Student: The target is histidinol-phosphate transaminase from Actinomycetota, possibly one domain of it: MEARVARIAEERGRVAAALRDLPVDSWPSDANFILFRPRDRAADEVWGALLTHSVLIRNCADWDGLRGCLRVTIGTAEENDRFLHALKESL

The starting binder is an antibody Fv: VH: QVQLVQSGAEVKKPGASVKVSCKAFGYNFTNYFMHWVRQAPGQGLEWVGWIMPHGGIARYAQKFQGRVTMTRDTSISTAYMELSRLRSDDTAVYYCARKNLISPSRQLSWGQGTMVTVSS VL: DIQMTQSPSSVSASVGDRVTIACQASQYINTVLNWYQQRPGKAPQLLIYAASKLQSGVPSRFSGSGSGTDFTLTINSLQPEDFATYYCQQTLNTQRTFGGGTKLEIK

The two are predicted to dock like this:
């Protein structure tokens, strides 16, 4: 439990840093997920493009207060790398 | 190269339903959103909804929620839009449009349009 | 819903003129805005995406600008084929909405 919590926090920081280099808005999180919003592409198009790379994240774009947002759950380093690689190709 | 061919014009009475088809050629049908957009005579464009053929997930404009259903048959690369409880202000040309999801291409390819006339 | 207000609704211009078309969103949309051209009897075609990025094959006399809520399409040195109707569209959220259109006519 302790080792898994530490790995999630470390990976959350790494993914958050990587998102800052992409054309997205993102917000700080203490949870096991990160919210982000693509700046110049429709969120559901980004979500659909990620799905074509076999990456499934939560589409929050229809939720009140989360217009245009997507949510990624922080997983293993390998899972997060697959997400980041696919996201770069989807923006 | 990419081509979308829509079903022919329809004349319907108020209260009926219409189902418009859009057959896709020249690309992998399952990898691209299919949008539906309509245009009443002399009027502007109106988004009706989209379907993602992979998985069959669809989203509709609020105005049409409860009256429109978008489906697809991946075995024949065809998308469908069905609009029920028709009324005269549903008279429009209905277009399908393929949206490329894969960067760097952002192109839209449009069908030729299907005129739906609702009159008593 | 995010409402898109286009102005003017029509404009008369001559070949060689410069024309600017405005589009205003009722809410912040970043740069998630498209511009379309529709010639009479034809399906619309994408000109500009992400507010300012030219779609492949679109002449450089077309340009787009803006972010947030205020956007413009500019056509420099109008050509005969540019007489058409132009639409903006926001795609920030699922509920995509078009502007009312601007008809560009020969003076």

What does the site look like?

Tutor: It spans a helix and neighboring loops. I mark binder residues HC or LC, for heavy or light chain, numbering sequentially along each. The target's acidic D44 and E45 meet HC F33, HC W50, HC K99 and LC R96, while the LC also reaches target loop residues D40, D62 and R67. Every structure and outcome here reflects how a prediction model sees the interface, and none is a laboratory measurement.

Student: What does A to Y at LC position 50 do?

Tutor: The mutant ranks worse than the start. The small alanine in CDR-L2 rests against target D40. Tyrosine may be too bulky there, but its placement is too uncertain to tell.

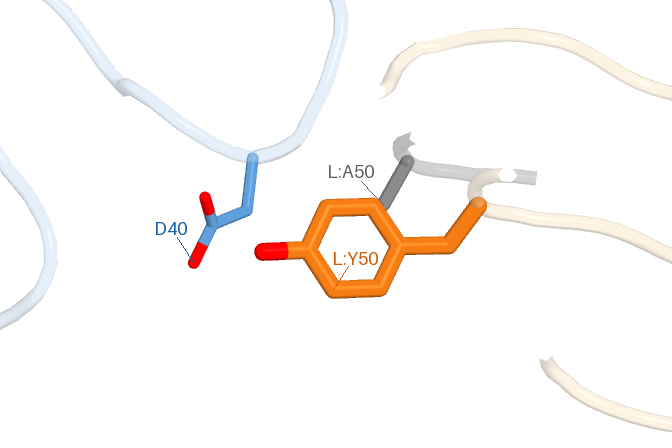
A to Y at LC position 50 beside target D40, with the old side chain gray, the new one orange and the target blue. Dashes in these pictures mark polar contacts in a single prediction; the text goes by what most predictions agree on, which may be fewer bonds.

Student: And I to R at HC position 102?

Tutor: Computed binding goes up, making this the running best. Isoleucine in CDR-H3 only grazes target R41 and T52. Arginine hydrogen-bonds to both the side chain and backbone of T52 and lies against target H53, so its reach and hydrogen-bond donors probably suit this part of the helix. HC M52 also gains contact with target G48 and L51.

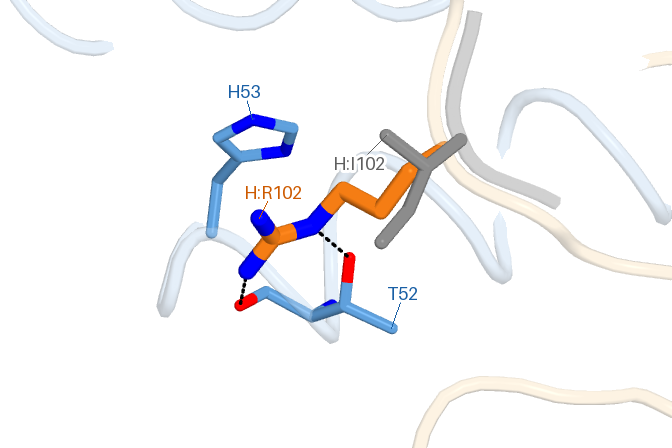
I to R at HC position 102, with target T52 and H53.

Student: What about M to Y at HC position 52?

Tutor: The modelled interaction gets weaker. In CDR-H2, tyrosine keeps methionine's contact with target L51 but loses G48, while HC N31 and HC H54 lose their contacts with target T52 and L51. A flexible chain may follow the helix surface better than a rigid ring.

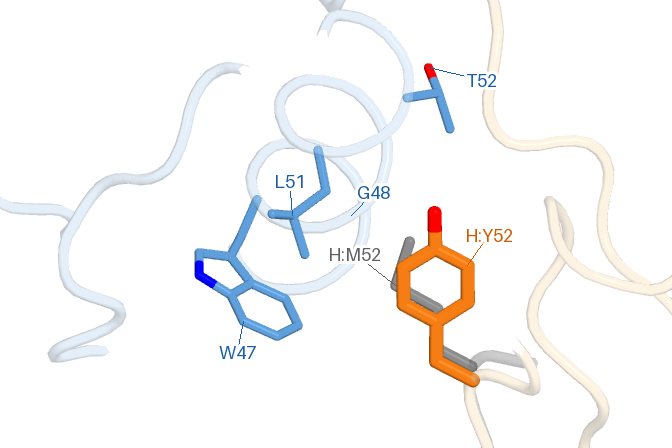
M to Y at HC position 52, with target W47, G48, L51 and T52.

Student: Suppose we combine I to L at HC position 57 with T to H at LC position 94?

Tutor: That mutant ranks lower. Leucine loses isoleucine's contact with target W47, and histidine in CDR-L3 loses threonine's hydrogen bonds to target D62. A new salt bridge from HC R59 to D62 apparently cannot compensate. Either change could be responsible.

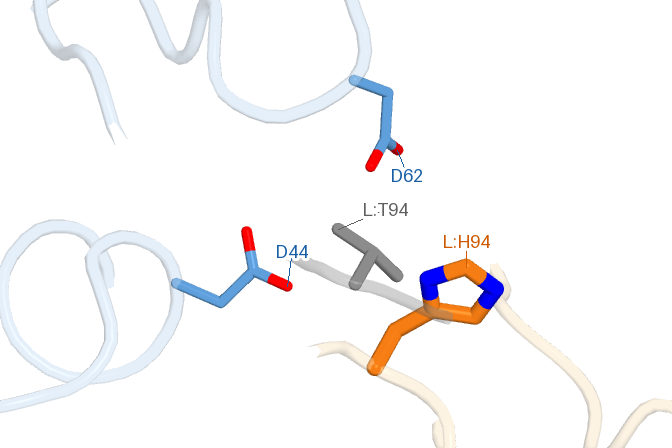
T to H at LC position 94, with target D44 and D62.

Student: How does R to K at HC position 102 fare?

Tutor: It ranks far worse. Lysine keeps the charge but holds no lasting contact, giving up target T52 and H53. This suggests that arginine's branched hydrogen-bonding tip matters more than charge alone.

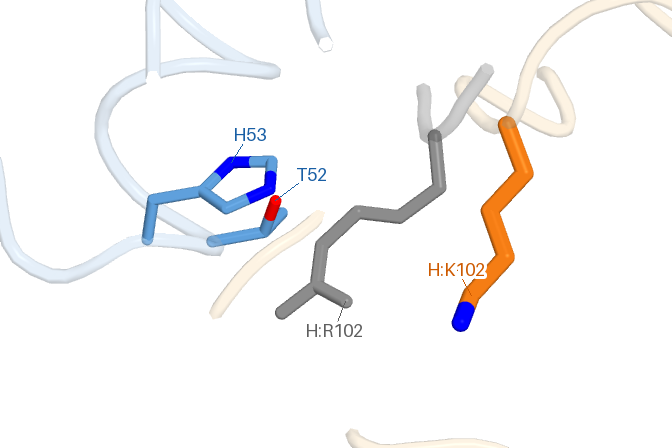
R to K at HC position 102, with target T52 and H53.

Student: And Q to L at LC position 55?

Tutor: It is expected to reduce affinity. Neither residue at this CDR-L2 position engages the target consistently. Some contacts shift elsewhere, but they offer no clear explanation.

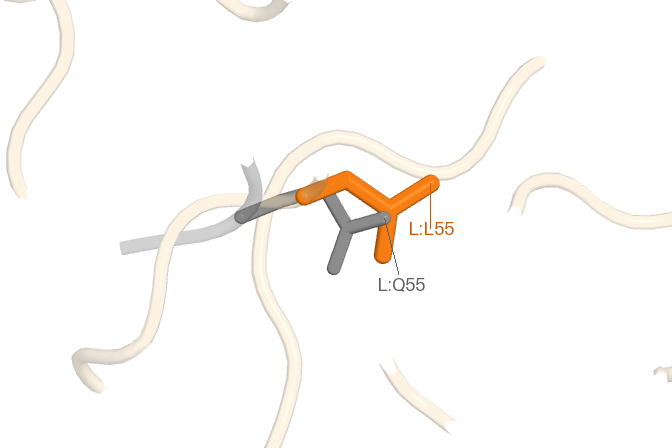
Q to L at LC position 55, with no target residue close enough to draw.

Student: What happens with T to L at LC position 94?

Tutor: Computed binding goes down. Leucine still touches target D62, but the hydrogen bonds from threonine's side chain and backbone disappear. As with histidine, a larger replacement seems to disturb a close polar fit.

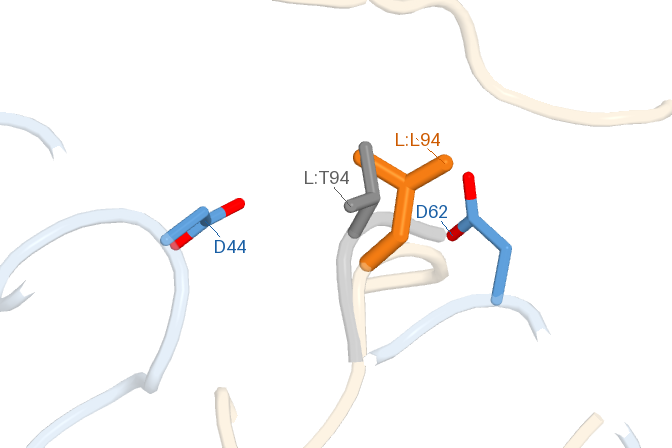
T to L at LC position 94, with target D44 and D62.

Student: What about F to N at HC position 33?

Tutor: The modelled interaction gets much weaker. The CDR-H1 phenylalanine lies against target D44 and E45, whereas asparagine makes no stable contact. The broad ring probably supplies a packing surface that a small amide cannot.

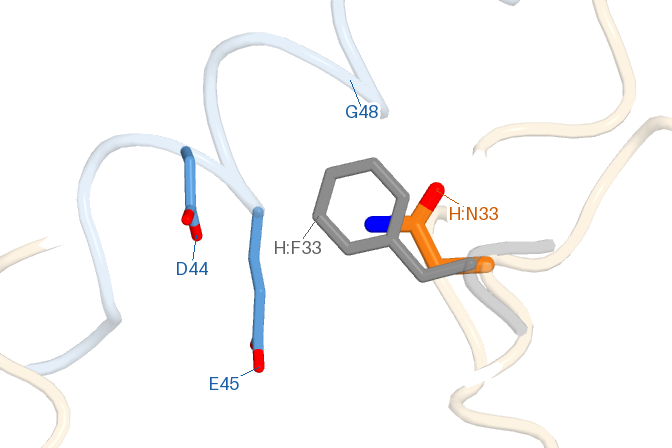
F to N at HC position 33, with target D44, E45 and G48.

Student: And G to V at HC position 55, together with G to I at HC position 56?

Tutor: This mutant ranks higher, and both changes join HC R102 in the running best. Neither CDR-H2 position touches the target steadily in this comparison. Elsewhere, LC T94 gains a hydrogen bond to target D44, while LC R96 loses its salt bridge to target E45. Replacing glycines might stiffen the loop, but that is conjecture, and neither change can take the credit alone.

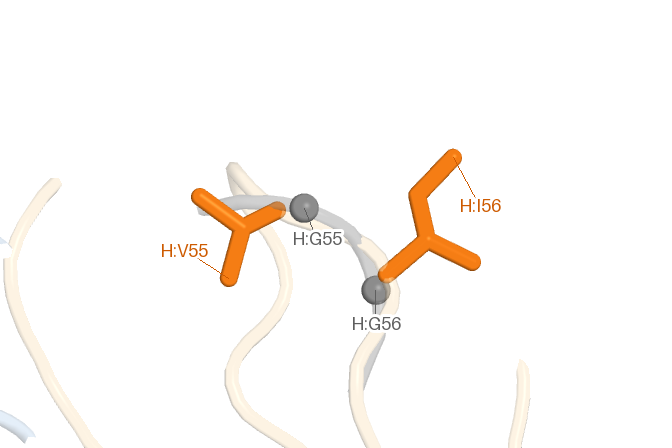
G to V at HC position 55 and G to I at HC position 56, with no target residue close enough to draw.

Student: What does R to F at HC position 102 do?

Tutor: It ranks lower. The ring still leans on target T52, but loses arginine's hydrogen bonds and the contact with target H53. Bulk alone appears insufficient.

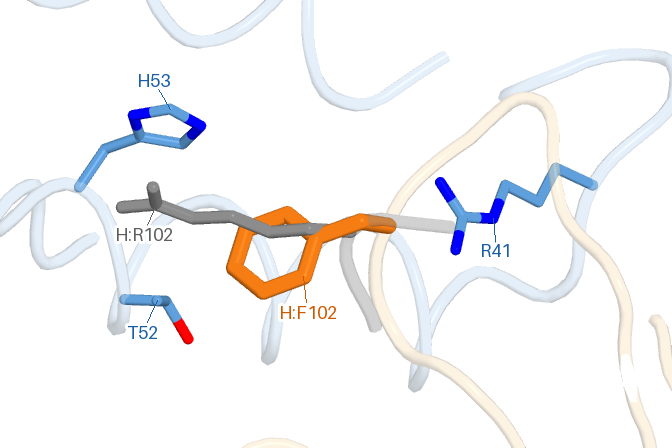
R to F at HC position 102, with target R41, T52 and H53.

Student: How about F to D at HC position 33?

Tutor: Computed binding goes down sharply. The ring's packing against target D44 and E45 is gone, and a negative charge now sits near E45, probably adding repulsion.

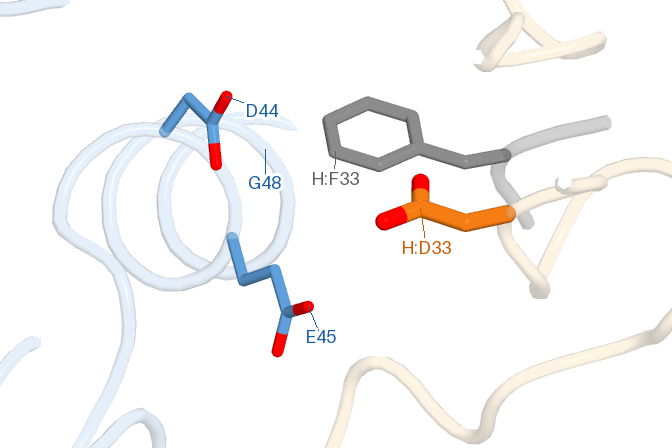
F to D at HC position 33, with target D44, E45 and G48.

Student: And N to R at LC position 30?

Tutor: That is expected to reduce affinity. The CDR-L1 asparagine rests on target R39. Arginine instead hydrogen-bonds to the backbone of target P38 and presses against target R37, where like charges may cancel the benefit. LC V32 also loses contact with target D40 and A42.

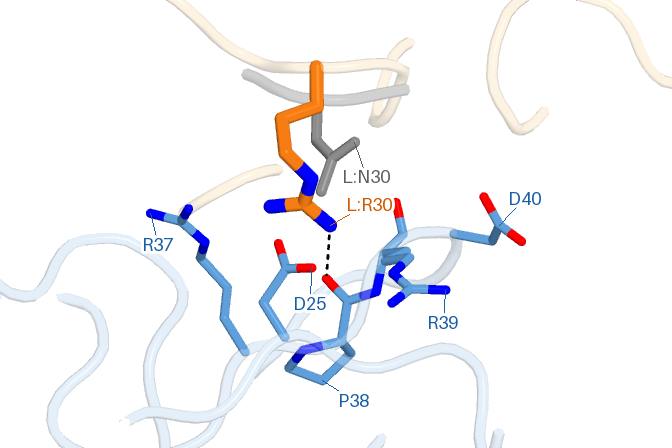
N to R at LC position 30, with target D25, R37, P38, R39 and D40.

Student: What if R to E at HC position 106 accompanies Q to D at LC position 27?

Tutor: The ranking is about the same, so neither is kept. HC 106 trades a like-charge neighbor, target R41, for another, target E45, and loses a hydrogen bond to the backbone of target L91. LC 27 turns a hydrogen bond with target R67 into a salt bridge. The effects may offset each other, or both may be small.

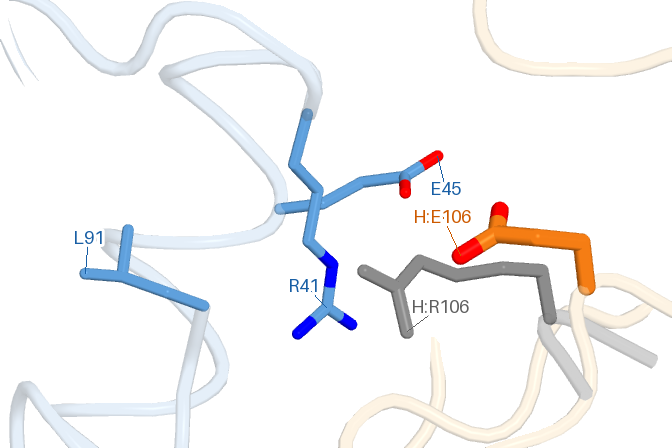
R to E at HC position 106, with target R41, E45 and L91.

Student: And N to L at HC position 31 with F to N at HC position 33?

Tutor: The mutant ranks far lower. Leucine touches target T52 just as asparagine does, while HC N33 merely brushes target E45. Losing the ring is the likely cause, since that change alone also ranks far worse; leucine's own effect is unclear.

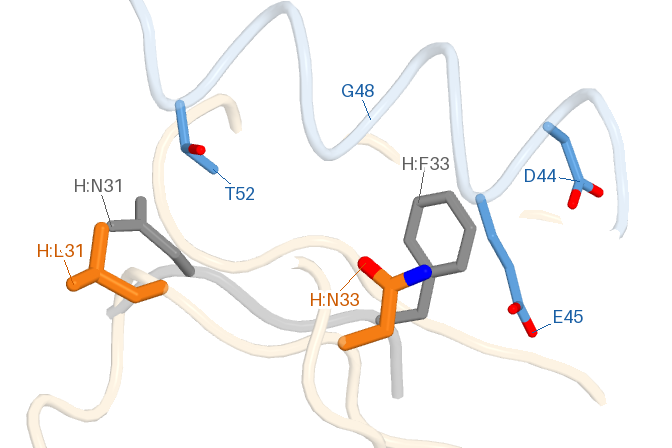
N to L at HC position 31 and F to N at HC position 33, with target D44, E45, G48 and T52.

Student: What about N to M at LC position 93?

Tutor: It is expected to enhance affinity, and becomes the running best. The CDR-L3 asparagine only skims target A61, D62 and R67, whereas methionine settles against D62 and R67. Its longer, flexible chain plausibly fills the space better, although some other LC contacts are lost.

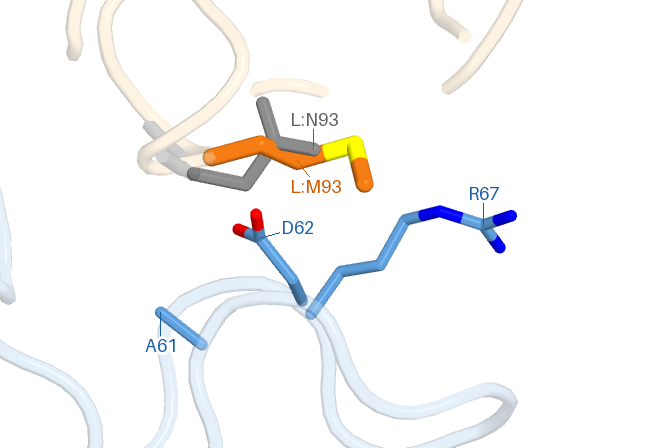
N to M at LC position 93, with target A61, D62 and R67.

Student: Where does that leave the design?

Tutor: The overall best carries HC V55, HC I56, HC R102 and LC M93. It ranks far better than the start, with a confidently predicted interface in which HC V55 now touches target L51.

Its sequence is: VH: QVQLVQSGAEVKKPGASVKVSCKAFGYNFTNYFMHWVRQAPGQGLEWVGWIMPHVIIARYAQKFQGRVTMTRDTSISTAYMELSRLRSDDTAVYYCARKNLRSPSRQLSWGQGTMVTVSS VL: DIQMTQSPSSVSASVGDRVTIACQASQYINTVLNWYQQRPGKAPQLLIYAASKLQSGVPSRFSGSGSGTDFTLTINSLQPEDFATYYCQQTLMTQRTFGGGTKLEIK

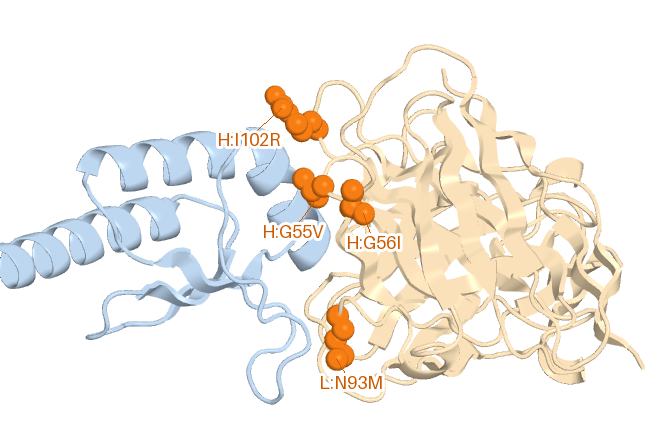
The final complex, with the target pale blue, the binder pale orange and side chains that differ from the start as orange spheres.

Student: So what does this target want from a binder?

Tutor: Along the helix, the predictions favor an aromatic ring at HC 33 against target D44 and E45, arginine at HC 102 hydrogen-bonding to target T52, and flexible methionine at HC 52. They prefer valine and isoleucine, as a pair, to glycines at HC 55 and 56. At the target's loops, they favor methionine at LC 93, small polar threonine at LC 94 and compact alanine at LC 50. Salt bridges from HC K99, LC R96 and LC K53 to target E45, D44 and D40 persist, though no mutant tests them.

Above all, the predictions argue against small polar or acidic residues at HC 33 and lysine at HC 102. They also disfavor tyrosine at HC 52, arginine beside target R37, and trading hydrogen bonds for hydrophobic bulk at HC 102 or LC 94.